# Interface requirements of a minibinder against the acetolactate synthase small subunit

Target sequence: MELRPVKFDMQGAFLMEQKQTITLVVKNHPGVLLRITGLFTRRGFNIDSLTAFPDEKKEFTTMTITTYGDDATAKQIIRQVNKVQEVVASDLKAGEA

Starting binder sequence: PEEELKEILRELREEAKKRGNPVEAEAVPESGWIEIQFEGNPSKLANKILLKFVKKIDKARQQ

The predicted pose of the binder on its target:
């Protein structure tokens, strides 16, 4: 369980930023890395790290992307990545390394 | 493709360092694994730089 102070909203509630780890399984099509990373940056989400690890048959790639943000930001990212045709699975984890 | 990918990652490291957002960027040749990690809180400029090189990386790894 994690308390995550970030900043005040207009009502004075604490909004907490923390490391958010997004794990995606994507079809290993040309341009998929750029499509996913571009989605982050066009929406103003900074990428702290990116890994890409293809499976043995090179049909899918597991991408791991970390960003810093509150839970609302992370949920928005997940909603956006799920709209990408190549994304077959997505997972969001919050927390320290 | 491996040599091209390594060169792309080297250029990314150099450009990011020049802009004050040093990055670790490596490829593992046998698995095709790619790892890119900024050493601090990257700026929007650093992310723009990352995107430039991700485009090159994407093309190189598919050839």
């Amino acid at each position: 369980m994690e308390l995550r102070p970030v900043k005040f909203d207009m009502q004075g509630a604490f909004l907490m930023e923390q490391k958010q780890t997004i794990t995606l399984v994507v079809k290993n099509h040309p341009g998929v890395l750029l499509r996913i990373t571009g989605l982050f940056t066009r929406r103003g989400f900074n990428i702290d790290s990116l890994t890409a690890f293809p499976d043995e048959k090179k049909e899918f790639t597991t991408m791991t992307i970390t960003t810093y943000g509150d839970d609302a930001t992370a949920k928005q990212i997940i909603r956006q990545v799920n709209k990408v045709q190549e994304v077959v699975a997505s997972d969001l984890k919050a927390g320290e390394a | 493709p491996e040599e091209e990918l390594k060169e792309i990652l080297r250029e990314l490291r150099e450009e990011a360092k020049k802009r004050g957002n040093p990055v670790e960027a490596e490829a593992v040749p046998e698995s095709g694994w790619i790892e890119i990690q900024f050493e601090g809180n990257p700026s929007k400029l650093a992310n723009k730089i990352l995107l430039k090189f991700v485009k090159k990386i994407d093309k190189a790894r598919q050839q």

The target is the acetolactate synthase small subunit from Oscillospiraceae, or possibly one domain of it. The 63-residue minibinder lays its second strand alongside the target strand running from D48 to F53. Its second helix crosses the target helix bearing L33, L34, T37 and T41, between target loops at N28–G31 and F45–I47.

Every structure and outcome described here is computed, and none rests on a measured affinity. Each round edits the best design so far, called the reference, and edits are carried forward only when they improve on it.

## 1. G32T and F38N

Both edits fall in the binder's second strand. G32 grazes target A52 and P54, while F38 rests against target D48 and pairs with its backbone. The variant comes out far behind in the prediction, with no reliable placement on the target. Crowding at position 32 or loss of the aromatic ring could be responsible.

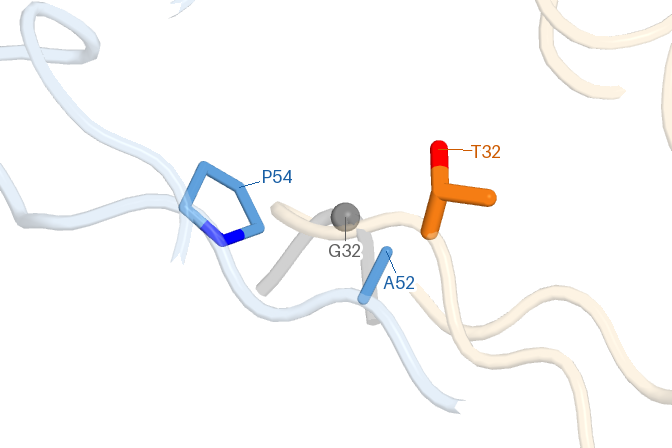
G32T overlaid on the reference pose, with the old residue in gray, the new one in orange and target A52 and P54 in blue. Here and below, any dashes link polar atoms that lie close in one sampled model; the discussion ignores those that don't recur across predictions.

## 2. I34L and N47A

Binder I34, in the strand, pairs with the backbone of target A52. Binder N47, in the helix, touches target T41, N46 and I47 and hydrogen-bonds to the I47 backbone. The calculation strongly disfavors these edits. Leucine preserves the strand pairing, but alanine retains only a contact with target I47, and binder P42 loses its bond to target N46. Removal of the amide is a plausible cause, although I34L may contribute.

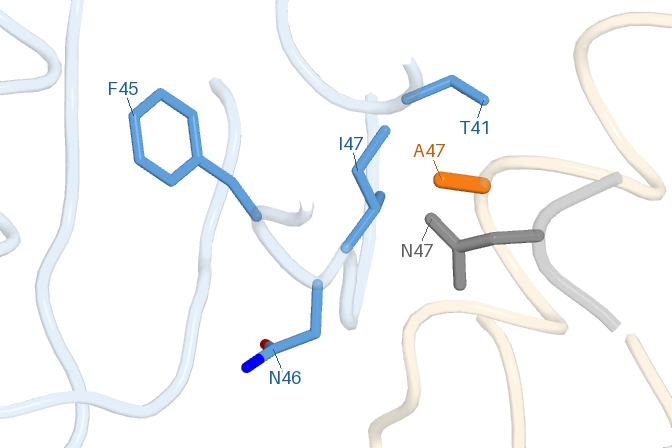
N47A beside target T41, F45, N46 and I47.

## 3. K48L

Binder K48 lies in the second helix and has no lasting contact with the target. The variant is predicted to bind more weakly. Leucine also stays clear of the target, while contacts around target N46 and D48 rearrange, with both gains and losses. The effect appears to be indirect.

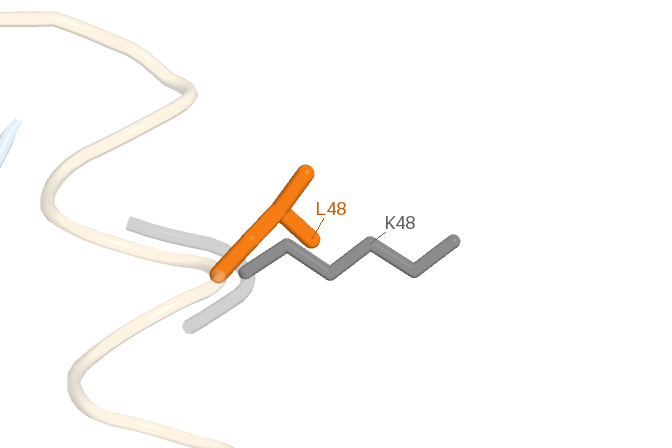
K48L, with no target residue near enough to be drawn.

## 4. I36K and P42H

Binder I36 pairs with the backbone of target L50 midway along the strand. P42, in the following loop, touches target D48 and bonds through its backbone to target N46. Together the edits are expected to reduce affinity sharply, and no dependable complex emerges. A charge in nonpolar surroundings may be costly, as may the loss of proline's restraint on the loop.

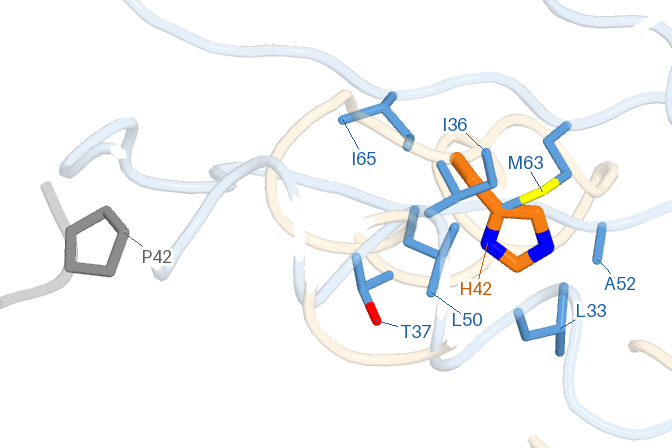
P42H overlaid on the reference pose, in a view that includes target L33, T37, L50 and A52.

## 5. D58N and Q62R

Near the end of the binder helix, D58 hydrogen-bonds to the backbone of target G31 through L34, while Q62 bonds to target N28 and touches P30. Predicted binding is much weaker, and the binder's position becomes uncertain. The first turn of a helix exposes backbone NH groups that suit a carboxylate, so neutralizing D58 may spoil such a cap on the target helix. The effect of Q62R cannot be separated from this.

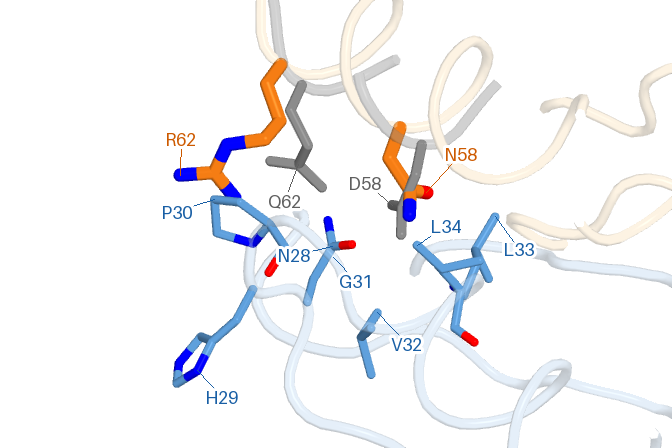
D58N and Q62R overlaid on the reference pose, against target N28 through L34.

## 6. L45R

Binder L45 sits early in the second helix, without steady contact with the target. The edit is expected to enhance affinity, and the variant becomes the reference. Arginine does not engage the target either. Elsewhere, binder I34 now touches target L50, binder L51 reaches target L34, and binder R61 bonds to the backbone of target H29, while binder Q62 releases target N28. A charged side chain may suit this position better and subtly reseat the helix, but the contacts offer no direct explanation.

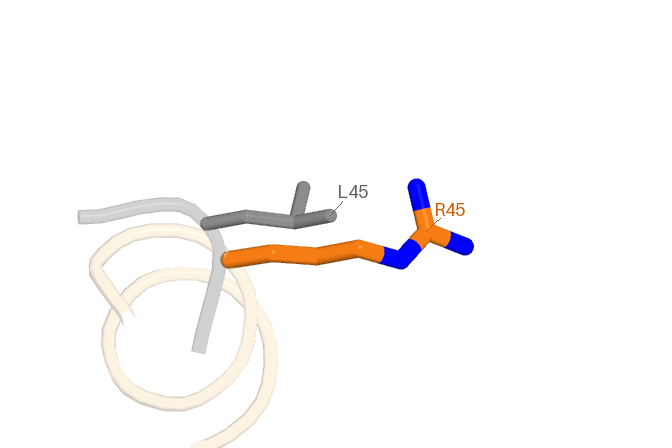
L45R, with no target residue within drawing range.

## 7. K44F and R61E

In the binder helix, K44 brushes target N46, while R61 bonds to target N28 and H29 and lies against L33. This pair falls far behind in the prediction and yields no trustworthy bound arrangement. Glutamate cannot donate hydrogen bonds as arginine does and may repel binder D58, although the new phenylalanine could also do harm.

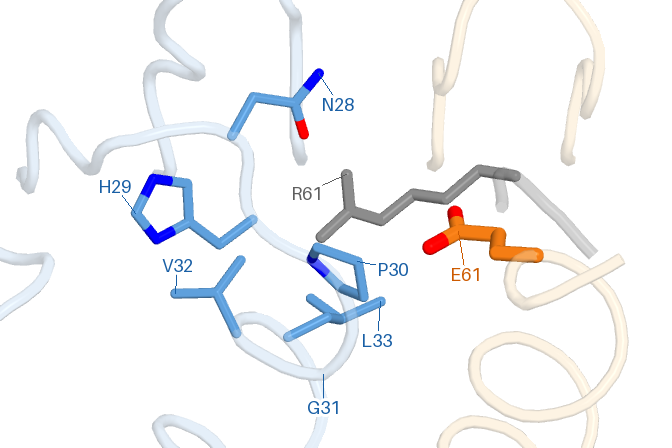
R61E near target N28 through L33.

## 8. S31K

Binder S31, in the loop before the second strand, makes marginal contact with target P54 and K58. The edit is disfavored by the calculation. Lysine only skims target P54, and binder R61 loses its bond to target H29. Repulsion from target K58 is a reasonable explanation.

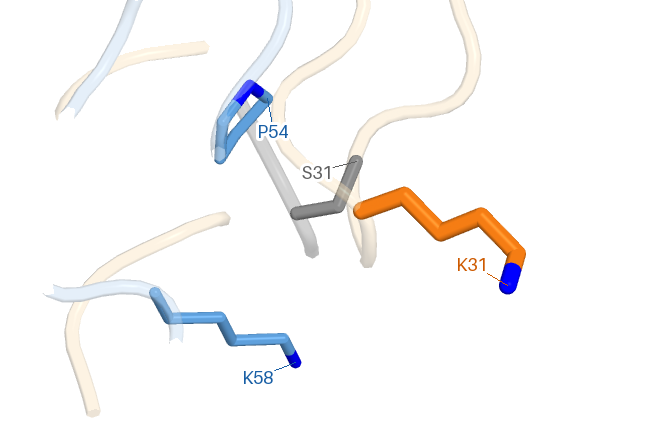
S31K beside target P54 and K58.

## 9. Q37R

Binder Q37 projects from the strand onto target S49. Predicted binding is essentially unchanged, so the reference keeps glutamine. Arginine makes the same contact, which suggests that either long polar side chain can serve.

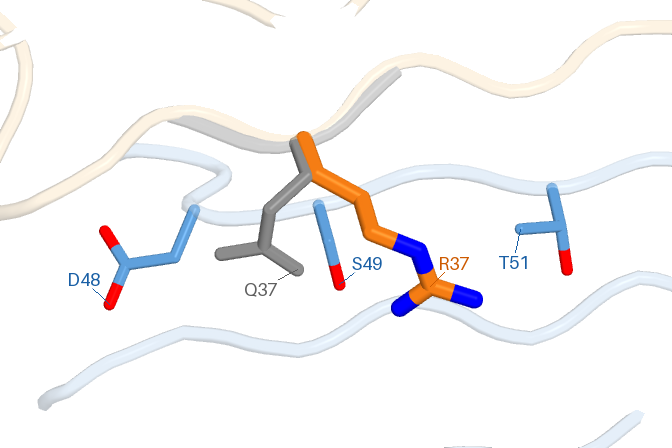
Q37R alongside target D48, S49 and T51.

## 10. N47R

In the reference helix, N47 nestles against target N46 and I47 and bonds to the I47 backbone. The variant is predicted to bind far more weakly. Arginine lies against target T41 instead, and the bond disappears, as does the contact between binder L50 and target I47. Consistent with round 2, this site seems to need a compact amide that can meet the target backbone.

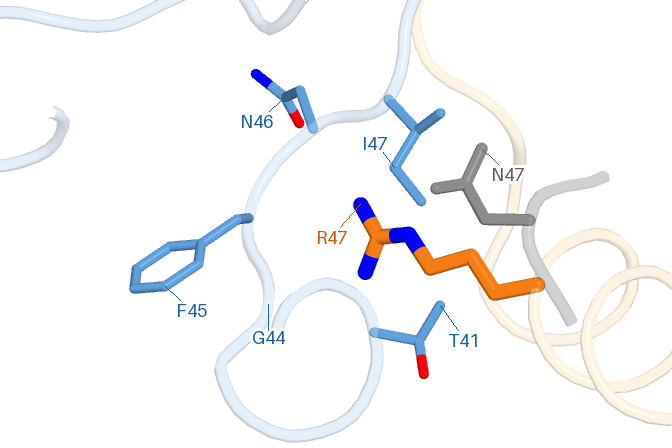
N47R with target T41 and G44 through I47.

## 11. K44Y and R61L

These helix edits replace binder K44, which is just within reach of target N46, and R61, which engages target N28, H29 and L33. A large reduction in affinity is expected. Tyrosine makes only glancing contact with target T41 and N46, while leucine forms no hydrogen bonds and scarcely reaches target L33. The lost arginine bonds are the likelier cause, but here, as in round 7, both positions change together.

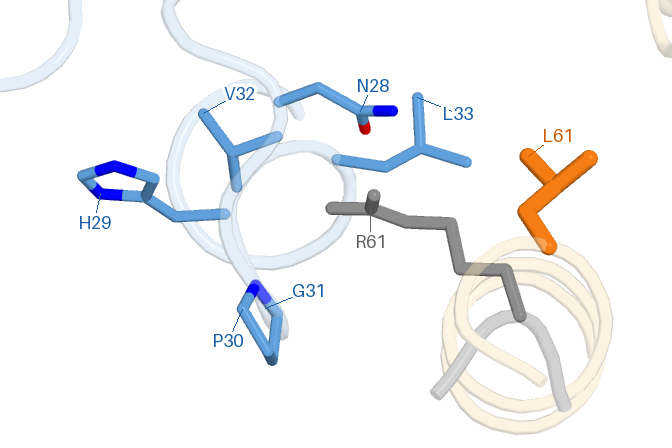
R61L facing target N28 through L33.

## 12. E35V and K44N

Binder E35, in the strand, rests on target T51, and K44, in the helix, lightly meets target N46. The variant comes out behind in the prediction. Valine keeps the contact with target T51 and asparagine remains peripheral, but binder I34 and F38 no longer press against target L50 and D48, respectively. Either edit might loosen the fit of the strand.

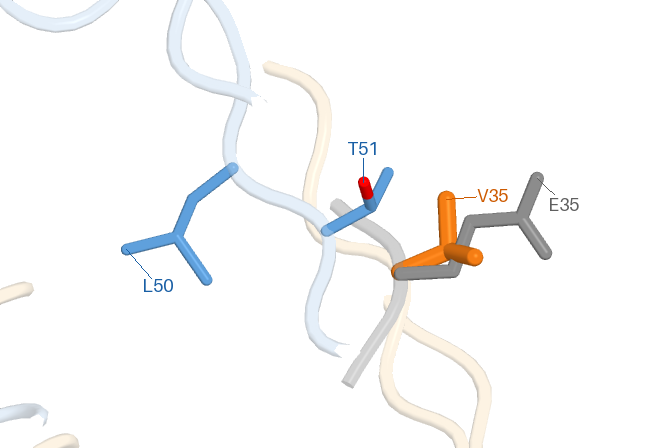
E35V next to target L50 and T51.

## 13. W33I and D58L

Binder W33 covers target F53 and P54 from the strand, and D58 caps the target helix at G31–L34. The combination is heavily disfavored by the calculation, which finds no convincing binding mode. Leucine cannot accept the capping bonds and isoleucine offers less surface than tryptophan, so both patches may suffer.

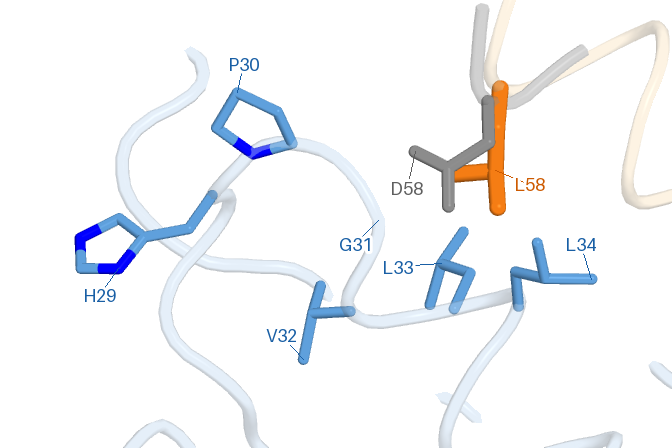
D58L overlaid on the reference pose, beside target H29 through L34.

## 14. F38Y and K55V

Binder F38 pairs with and leans on target D48 at the end of the strand, while K55, in the helix, touches target L34. The prediction places this variant far behind. Tyrosine keeps the backbone pairing without the close packing, and valine still meets target L34. Binder N47 shifts from target I47 toward F45 and N46, and binder D58 loses its bond to target L34. The added hydroxyl may disturb the fit, or valine, a poor helix former, may unsettle the helix.

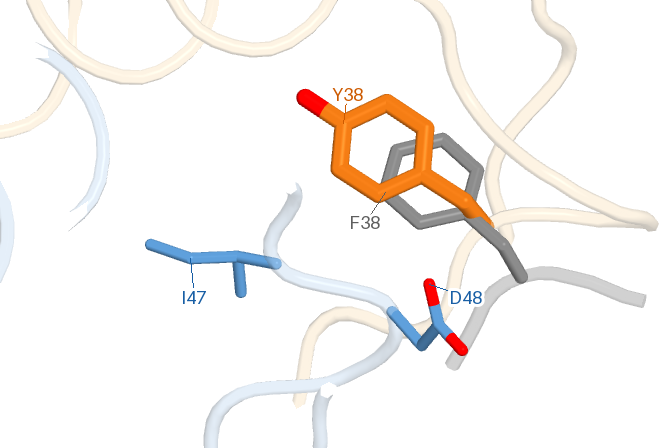
F38Y beside target I47 and D48.

## 15. D58E

This edit lengthens binder D58, the helix residue bonded to the target backbone from G31 to L34, while keeping its charge. It is expected to reduce affinity greatly. Glutamate still bonds to target G31, L33 and L34 but misses V32, and binder I34 loses its packing against target L50 and A52. Charge alone therefore seems insufficient, and the extra methylene may displace the binder.

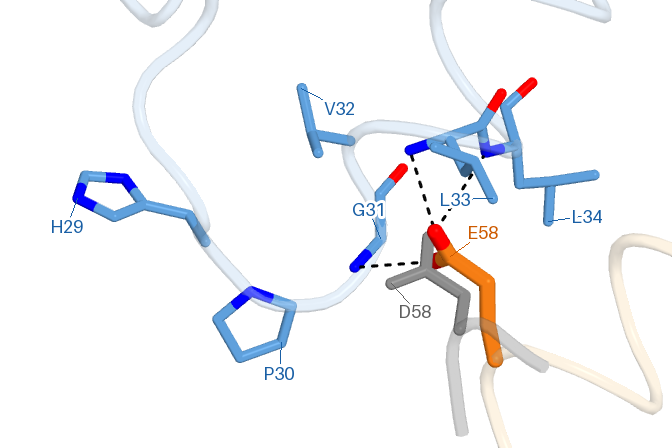
D58E against target H29 through L34.

## 16. L51T

Binder L51, midway along the helix, lies on target L34 and T37. Weaker binding is predicted. Threonine makes only faint contact with target L34 and T41, and some strand packing is also lost. It is probably too short and polar to cover this face of the target helix.

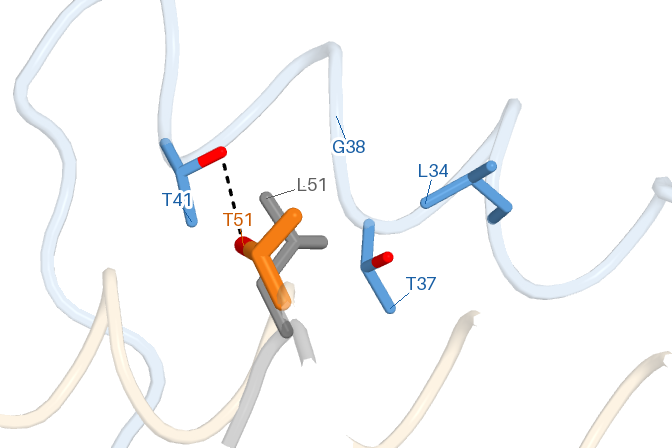
L51T opposite target L34, T37, G38 and T41.

## 17. E35T and P42N

Binder E35 contacts target T51 from the strand, and loop residue P42 engages target N46 and D48. The calculation disfavors the pair by a wide margin. Threonine maintains the contact with target T51, whereas asparagine has no persistent partner. A loop made more flexible by losing proline could explain this, although E35T may share the cost.

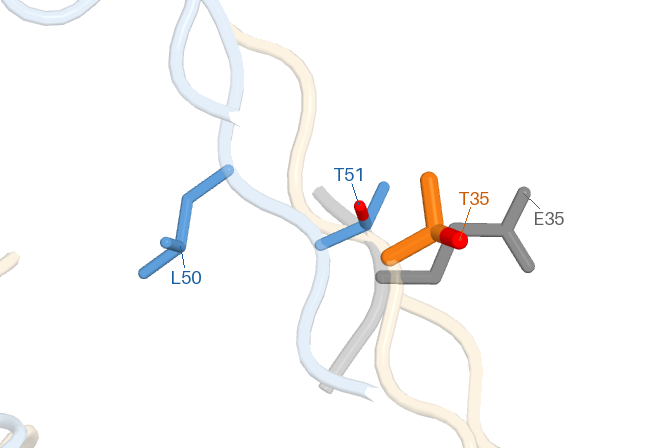
E35T alongside target L50 and T51.

## 18. P42Y and D58I

Binder P42 holds its loop against target N46 and D48, and D58 bonds to the start of the target helix. The variant is predicted to bind much more weakly and cannot be positioned with confidence. Isoleucine has no capping group and tyrosine adds bulk to the loop, so either might disrupt the interface.

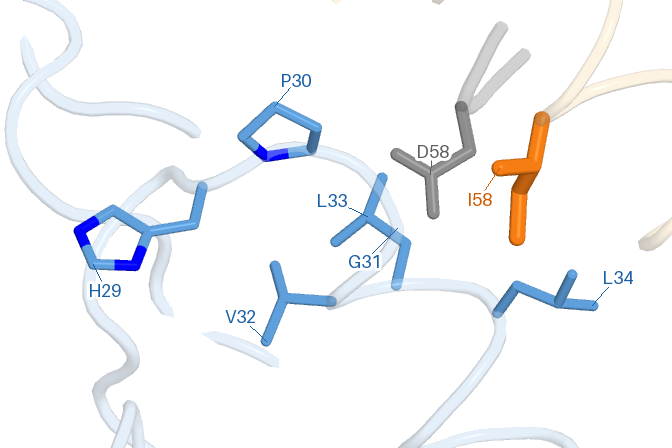
D58I overlaid on the reference pose, near target H29 through L34.

## 19. S31I and I36V

Binder loop residue S31 only grazes target P54 and K58, while strand residue I36 pairs with target L50. The variant comes out ahead in the prediction, and both edits enter the reference. Isoleucine now sits against target P54 and K58, and valine preserves the backbone pairing. Nonpolar contact with the proline ring and the lysine's aliphatic stem plausibly helps, but neither edit is tested alone.

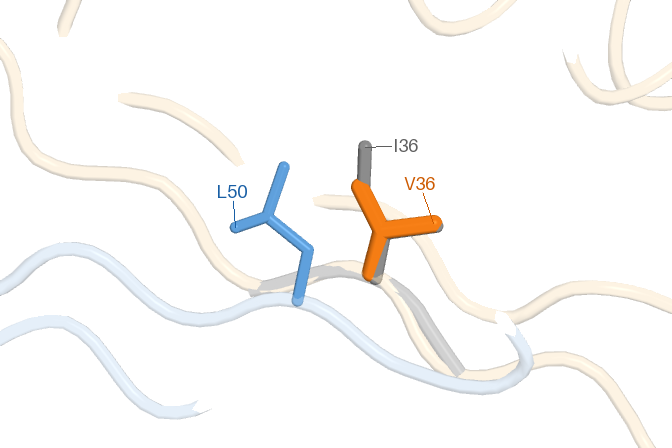
I36V beside target L50.

## The resulting design and what the target favors

The best design carries S31I, I36V and L45R. It has a confidently modelled interface and is predicted to bind far more tightly than the starting binder.

Final binder sequence: PEEELKEILRELREEAKKRGNPVEAEAVPEIGWIEVQFEGNPSKRANKILLKFVKKIDKARQQ

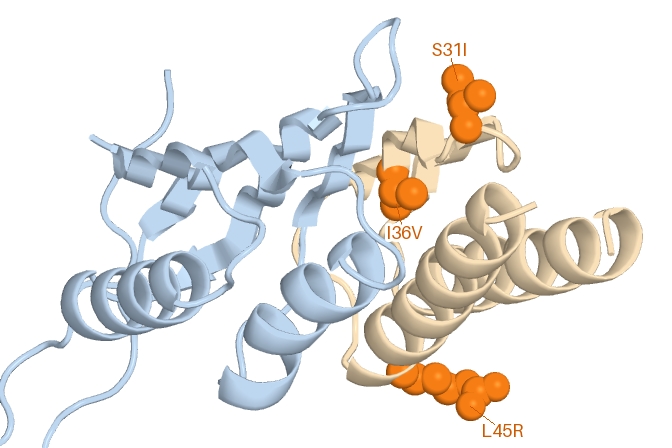
The final complex, with the target in pale blue, the binder in pale orange and the side chains changed by S31I, I36V and L45R as orange spheres.

The predictions favor a binder that satisfies the target's exposed backbone. Binder positions 34, 36 and 38 pair with target A52, L50 and D48, and carry nonpolar side chains in the best design. Aspartate at binder position 58 caps the target helix, and asparagine at 47 bonds to the backbone of target I47. Single edits indicate that both are demanding positions, where even the conservative D58E is strongly disfavored.

Around these bonds, the predictions favor nonpolar cover. Leucine at binder position 51 is preferred to threonine and, with binder L50 and V54, covers target L33, L34, T37 and I47. Evidence from paired edits, which is less certain, supports isoleucine at 31 and tryptophan at 33 over target P54, proline at 42, and arginine at 61 toward target N28 and H29. Binder position 37 accepts glutamine or arginine.

The calculations argue against lengthening or neutralizing the cap, replacing the amide at 47, shrinking binder L51, or placing lysine beside target K58. Away from the interface, they prefer positively charged side chains to leucine at binder positions 45 and 48.